# Minibinder design against a Thermoprotei cysteine methyltransferase

Target cysteine methyltransferase: MGNFLKELVYTLIQLVPIGKVTTYGSIAKILNIHPRVVGRILAKNERLIEIPCHRVVRSSGEIGGYRGGSIEFKAKLLKLEGVRVHVKNGKFYVNKEDIVDLYVRLFGNSRRS

Starting binder: MKEFTEEMKKAMEEFKEYMRKNGLSDEEEASIAAVFVEMLINKFGMSREEAKEVVENLLKELQ

Here is the predicted structure of the unmutated complex.
Amino acid sequence: MGNFLKELVYTLIQLVPIGKVTTYGSIAKILNIHPRVVGRILAKNERLIEIPCHRVVRSSGEIGGYRGGSIEFKAKLLKLEGVRVHVKNGKFYVNKEDIVDLYVRLFGNSRRS
Amino acid sequence: MKEFTEEMKKAMEEFKEYMRKNGLSDEEEASIAAVFVEMLINKFGMSREEAKEVVENLLKELQ
Repeated sequence: MGNFLKELVYTLIQLVPIGKVTTYGSIAKILNIHPRVVGRILAKNERLIEIPCHRVVRSSGEIGGYRGGSIEFKAKLLKLEGVRVHVKNGKFYVNKEDIVDLYVRLFGNSRRS
Repeated sequence: MKEFTEEMKKAMEEFKEYMRKNGLSDEEEASIAAVFVEMLINKFGMSREEAKEVVENLLKELQ
């Protein structure tokens, strides 16, 4: 049960292409769980290369914690991937245009098969 | 011919249990099914055709 939910979360994250990010809320909505549950699952990710959890940010765009390093390191990693990152009041934010809504991605992209 | 591993069988049962939970909208059910197809492909190495067929059969068992 808990392991199954973890695998669903990981699967969703793997759909996020390089240069884009998604949010804890987007994942949570698709799976009908609380965003905090998503955060706890990602905090335990031991497969950082295979599961790109650095591509998950807060709904505001704020870059939060990352198991693979500091928030600053996560921001640098996202910049290297082509994500637009800016600093405001000492916090890192991604450009909203780089946030994909996985819910829309799963259904919005099927307008034409 | 492919046999499902015990881990795959367990995941398939867990998928069915997840789909029965209260509070899922029709759209959430569809998206969770789509996510499970991707999981069967990415974690278990199924072809997309096989994964879709497995999930379609599981959904029939729920209806």

All structures and binding effects here were predicted by computation, not measured in a laboratory.

## Trial 1: N42I

N42, in the binder's second helix, only grazed the target's T11 and Q14. For this binder, N42I was predicted to help binding, and it entered the working design. I42 packed against Q14, probably because its larger, nonpolar side chain could lie along the glutamine's methylene groups.

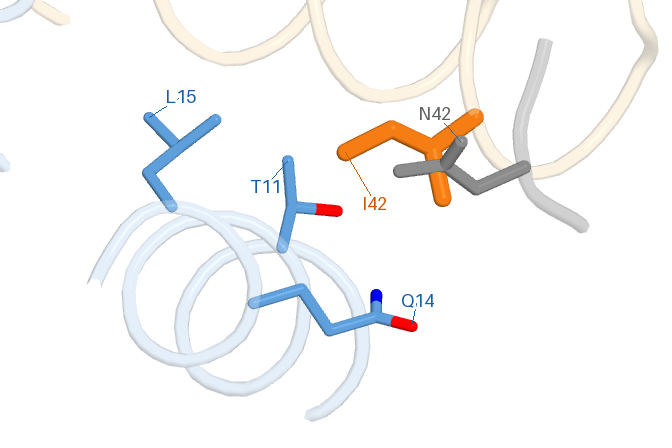
N42I near target T11, Q14 and L15, with the old side chain gray, the new one orange and target residues blue. Here and below, any dashes link polar atoms that lie close in one sampled model; the discussion ignores those that don't recur across predictions.

## Trial 2: Y18E

Y18, in the binder's first helix, lay against target M1, F4, L5 and L8 and hydrogen-bonded to the backbone of target L31. After Y18E, the predicted affinity was much lower, and tyrosine was kept. The variant could not be placed reliably on the target. A charged carboxylate was probably a poor substitute for a ring covering this hydrophobic patch.

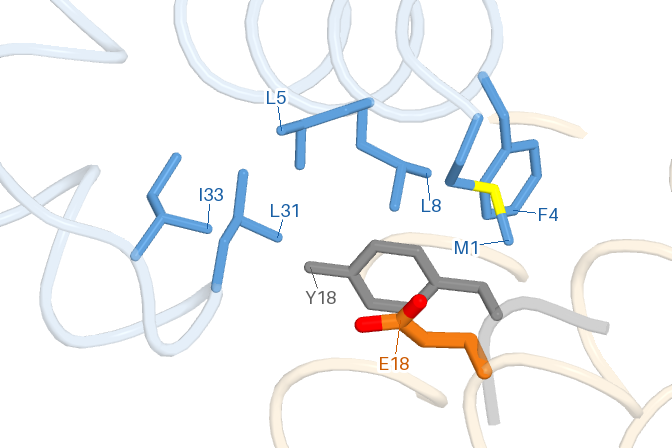
Y18E with target M1, F4, L5, L8, L31 and I33.

## Trial 3: E27D

Binder E27, early in the second helix, made only marginal contact with target Y103. E27D was modelled as strongly unfavorable for binding and was dropped. The shorter D27 had no lasting contact with the target. Losing so faint a contact did not explain the size of the effect, though aspartate's weaker preference for helices may have contributed.

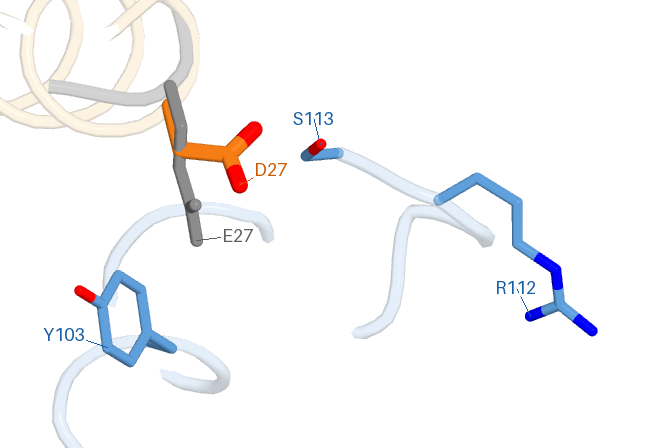
E27D with target Y103, R112 and S113.

## Trial 4: V35Q

Binder V35, midway along the second helix, nestled among target L8, T11, L12, L31 and L106. With V35Q, predicted binding went sharply downward, so valine stayed. No dependable binding arrangement emerged. The leucine-rich site probably offered too few hydrogen-bond partners for a buried amide.

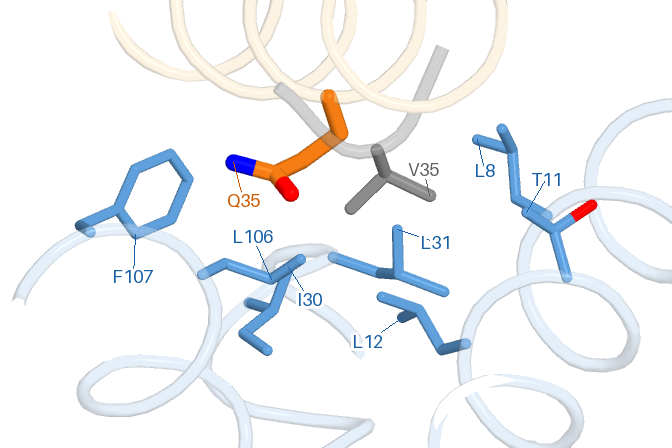
V35Q with target L8, T11, L12, I30, L31, L106 and F107.

## Trial 5: A34G

The neighboring binder residue, A34, rested against target L106 and F107. A34G was predicted to hinder binding severely and was discarded. The variant's position on the target was uncertain. Glycine removed the methyl group and tends to loosen helices, and either effect could have been responsible.

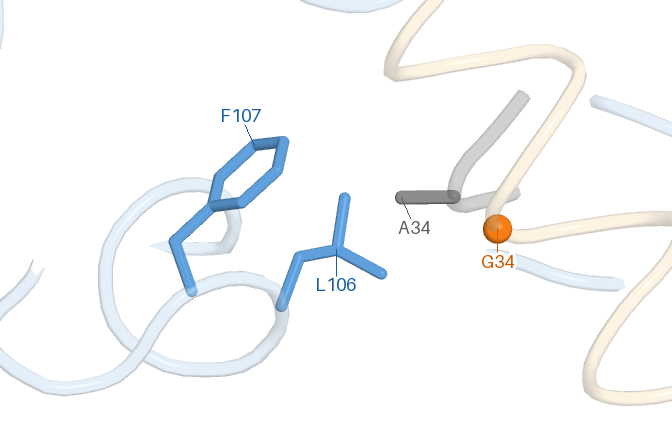
A34G laid onto the earlier design's pose, with target L106 and F107.

## Trial 6: F36W

F36, also in the binder's second helix, met target F4. After F36W, the computed affinity was far lower, and the working design kept phenylalanine. The prediction gave no trustworthy complex. Tryptophan was still aromatic, so its larger ring system may simply not have fitted.

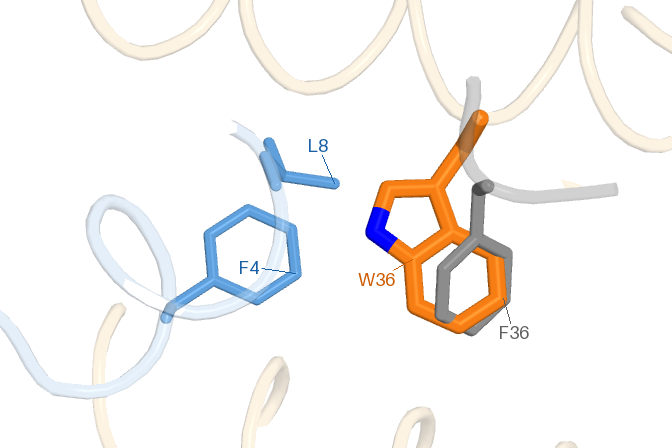
F36W with target F4 and L8.

## Trial 7: I42V

Binder I42 had packed against target Q14 since the first trial. I42V was unfavorable for predicted binding and was not carried forward. V42 only brushed Q14, although binder E27 gained packing with target Y103. Together with the asparagine result, this suggested that the position needed both nonpolar character and enough reach.

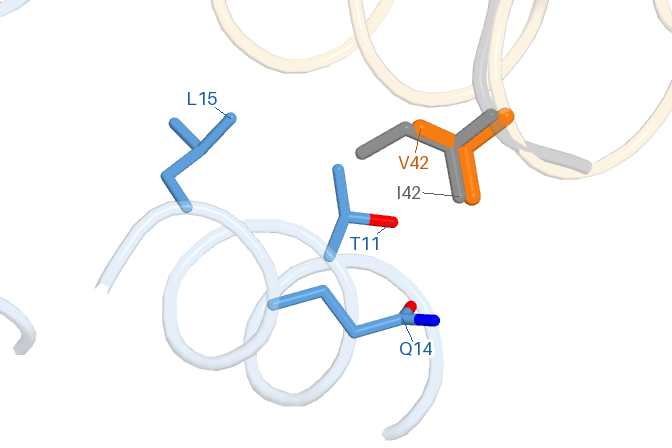
I42V with target T11, Q14 and L15.

## Trial 8: A30E

A30, in the binder's second helix, lightly touched target F107. With A30E, modelled binding moved in no clear direction, and alanine remained. E30 packed on F107 and formed a salt bridge with target R111, while binder S31 lost its contact with F107. The gains and the loss may have cancelled, and salt bridges exposed to water often add little.

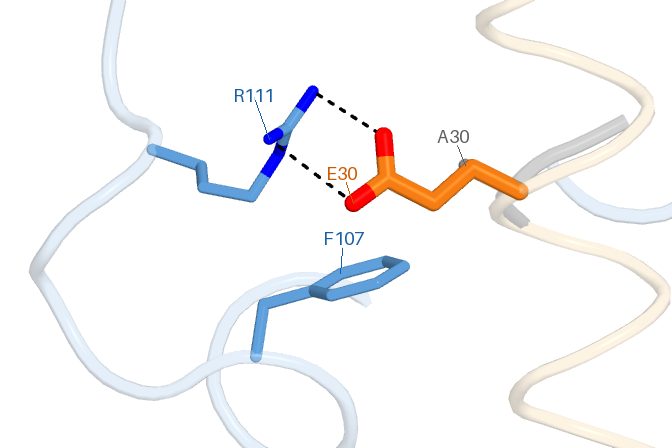
A30E with target F107 and R111.

## Trial 9: S31R

Next along the helix, binder S31 sat against target F107. S31R was predicted to help binding and joined the working design. R31 hydrogen-bonded to the backbone of target K29 and I30 and packed against I30, Y103 and F107. Arginine probably suited the site because its long stem could cover nonpolar surface while its tip reached backbone carbonyls at the end of a target helix.

Elsewhere, binder E38 traded target L15 for L106, and binder Y18 lost its hydrogen bond to target L31.

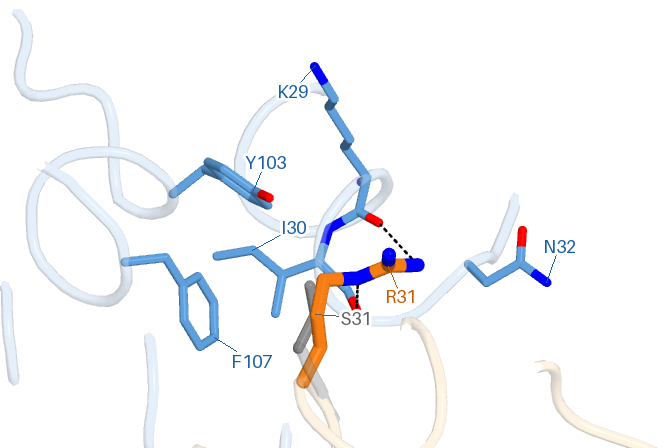
S31R with target K29, I30, N32, Y103 and F107.

## Trial 10: K21E

K21, late in the binder's first helix, leaned on target M1. After K21E, the predicted affinity was about the same, and lysine was retained. E21 also packed on M1, which suggested that the contact did not depend on the sign of the charge.

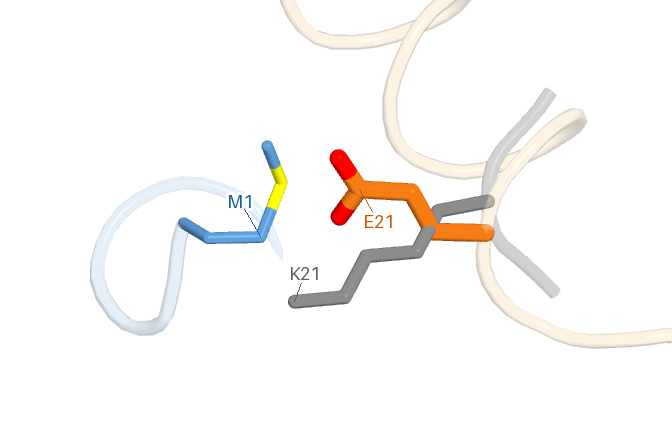
K21E with target M1.

## Trial 11: E6P, Y18F and M39H

In the binder's first helix, E6 had no persistent target contact and Y18 packed on target F4. In the second, M39 lay across target F4, E7, L8 and T11. Together, E6P, Y18F and M39H were predicted to be unfavorable for binding, and none was kept.

P6 stayed clear of the target, and F18 packed on F4 and L5. H39 still met E7, L8 and T11 and added a hydrogen bond to T11, but lost F4. Binder V35 also lost its contact with T11. Proline may have disturbed the helix, or histidine may have fitted less well than flexible methionine, but the three changes could not be separated.

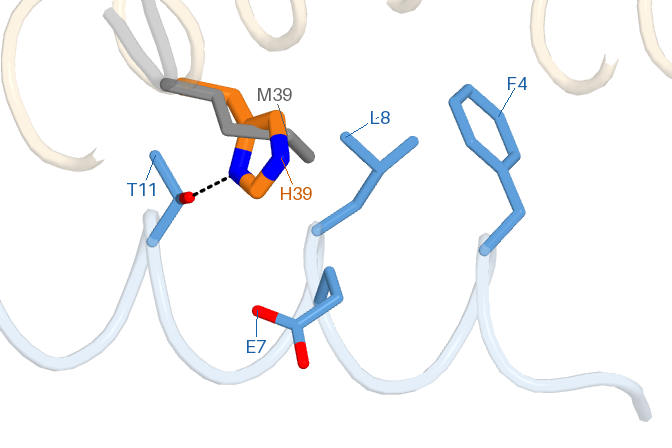
M39H with target F4, E7, L8 and T11.

## Trial 12: R31A, V35S and I42V

These changes all lay in the binder's second helix. R31 bonded to the backbone of target K29 and I30 and packed on I30, Y103 and F107. V35 contacted target L8, T11 and L12, and I42 met target Q14. With the three substitutions, computed binding fell steeply, and the working design was left alone.

No reliable complex was obtained. Each change shortened an interface side chain, so lost packing was a likely cause. I42V had lowered predicted binding by itself, but each change's share here was unknown.

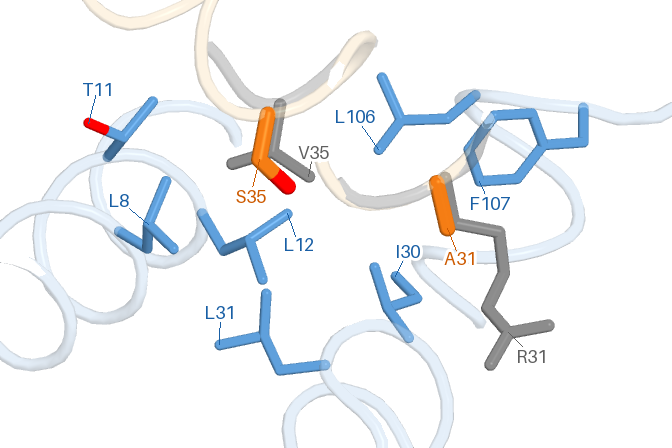
V35S and R31A laid onto the earlier design's pose, with target L8, T11, L12, I30, L31, L106 and F107.

## Trial 13: V35N

Binder V35 still sat against target L8, T11 and L12. For this binder, V35N was predicted to hinder binding greatly, and it was set aside. Its placement on the target was again unresolved. Asparagine is closer to valine in size than glutamine is, so polarity seemed a likelier shared problem than length.

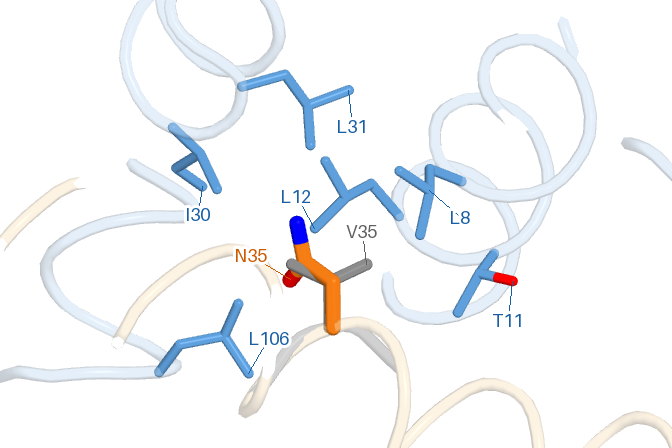
V35N laid onto the earlier design's pose, with target L8, T11, L12, I30, L31 and L106.

## Trial 14: M1S, M19V and N57D

Binder M1 lay at the chain's start, M19 in the first helix and N57 in the third, and none touched the target consistently. After M1S, M19V and N57D, the predicted affinity was higher, and all three entered the working design.

The new residues made no steady target contacts either, though binder E38 regained target L15. The contacts gave no clear explanation. An indirect effect on the binder's fold was possible, and no single change could be credited.

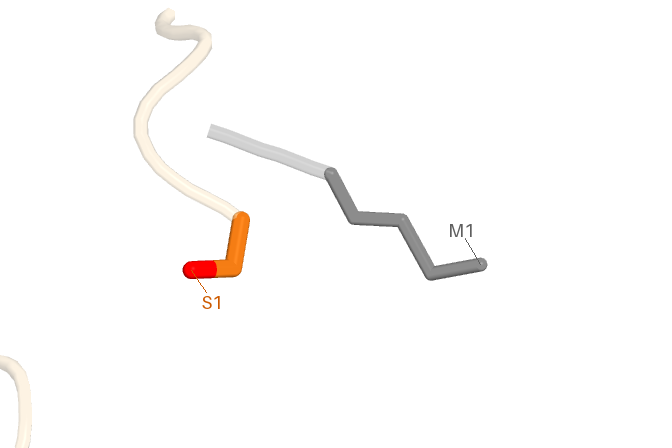
M1S in the binder, with no target residue close enough to be drawn.

## Trial 15: K21E

In the updated working design, binder K21 had no regular contact with the target. K21E was approximately neutral for predicted binding and was not adopted. E21 only skimmed target M1, consistent with a peripheral position that tolerated either charge.

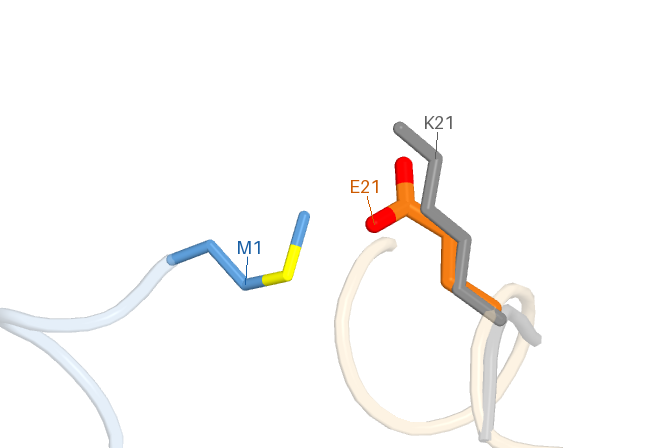
K21E with target M1.

## Trial 16: E14A

E14, in the binder's first helix, packed against target F4. With E14A, modelled binding shifted neither up nor down appreciably, and glutamate stayed. A14 still met F4, so the part of the side chain nearest the backbone was probably enough.

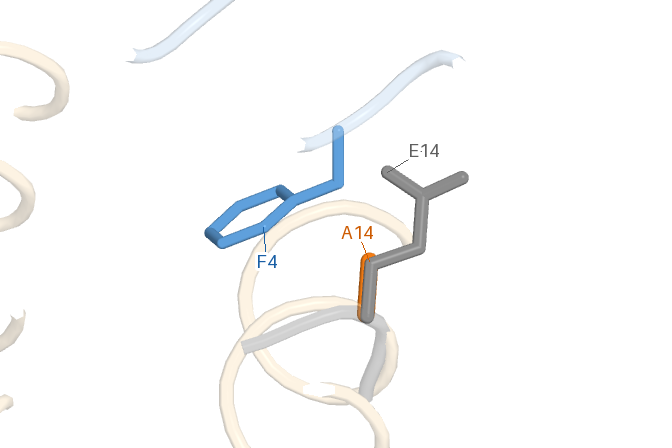
E14A with target F4.

## The resulting design

The best design came from trial 14 and carried M1S, M19V, S31R, N42I and N57D. It was predicted to bind far better than the starting binder, with a confidently modelled interface.

Final binder: SKEFTEEMKKAMEEFKEYVRKNGLSDEEEARIAAVFVEMLIIKFGMSREEAKEVVEDLLKELQ

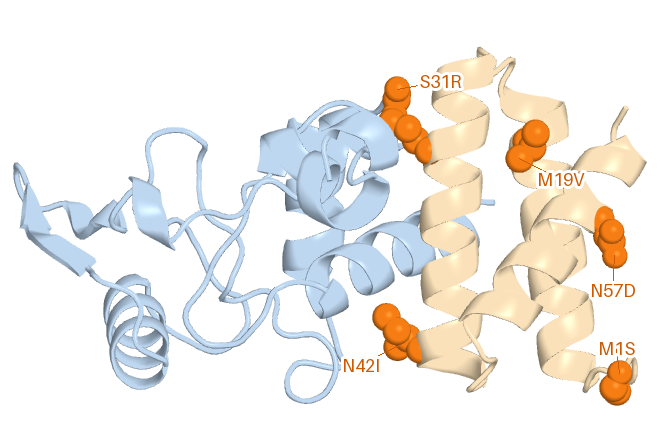
The whole final complex, with the target pale blue, the binder pale orange and side chains that differ from the start as orange spheres.

## What the predictions favored

The predictions favored nonpolar coverage of the target's F4, L5, L8, T11 and L12 by the binder's first two helices. Binder position 35 called for a compact hydrophobic residue such as valine, and position 18 for an aromatic ring rather than glutamate. Phenylalanine at 36 and alanine at 34 suited target F4 and F107, respectively. Binder M39 spanned the same helical face as V35, though it was never changed alone.

Around this core, the predictions preferred arginine at binder position 31, reaching the backbone of target K29 and I30, and isoleucine at 42, against target Q14. Binder positions 14, 21 and 30 tolerated the substitutions tried, and an added salt bridge at 30 brought no predicted gain.

The changes to avoid in the binder were polar residues at 35, glutamate at 18, glycine at 34, tryptophan at 36, valine at 42 and, for unclear reasons, aspartate at 27.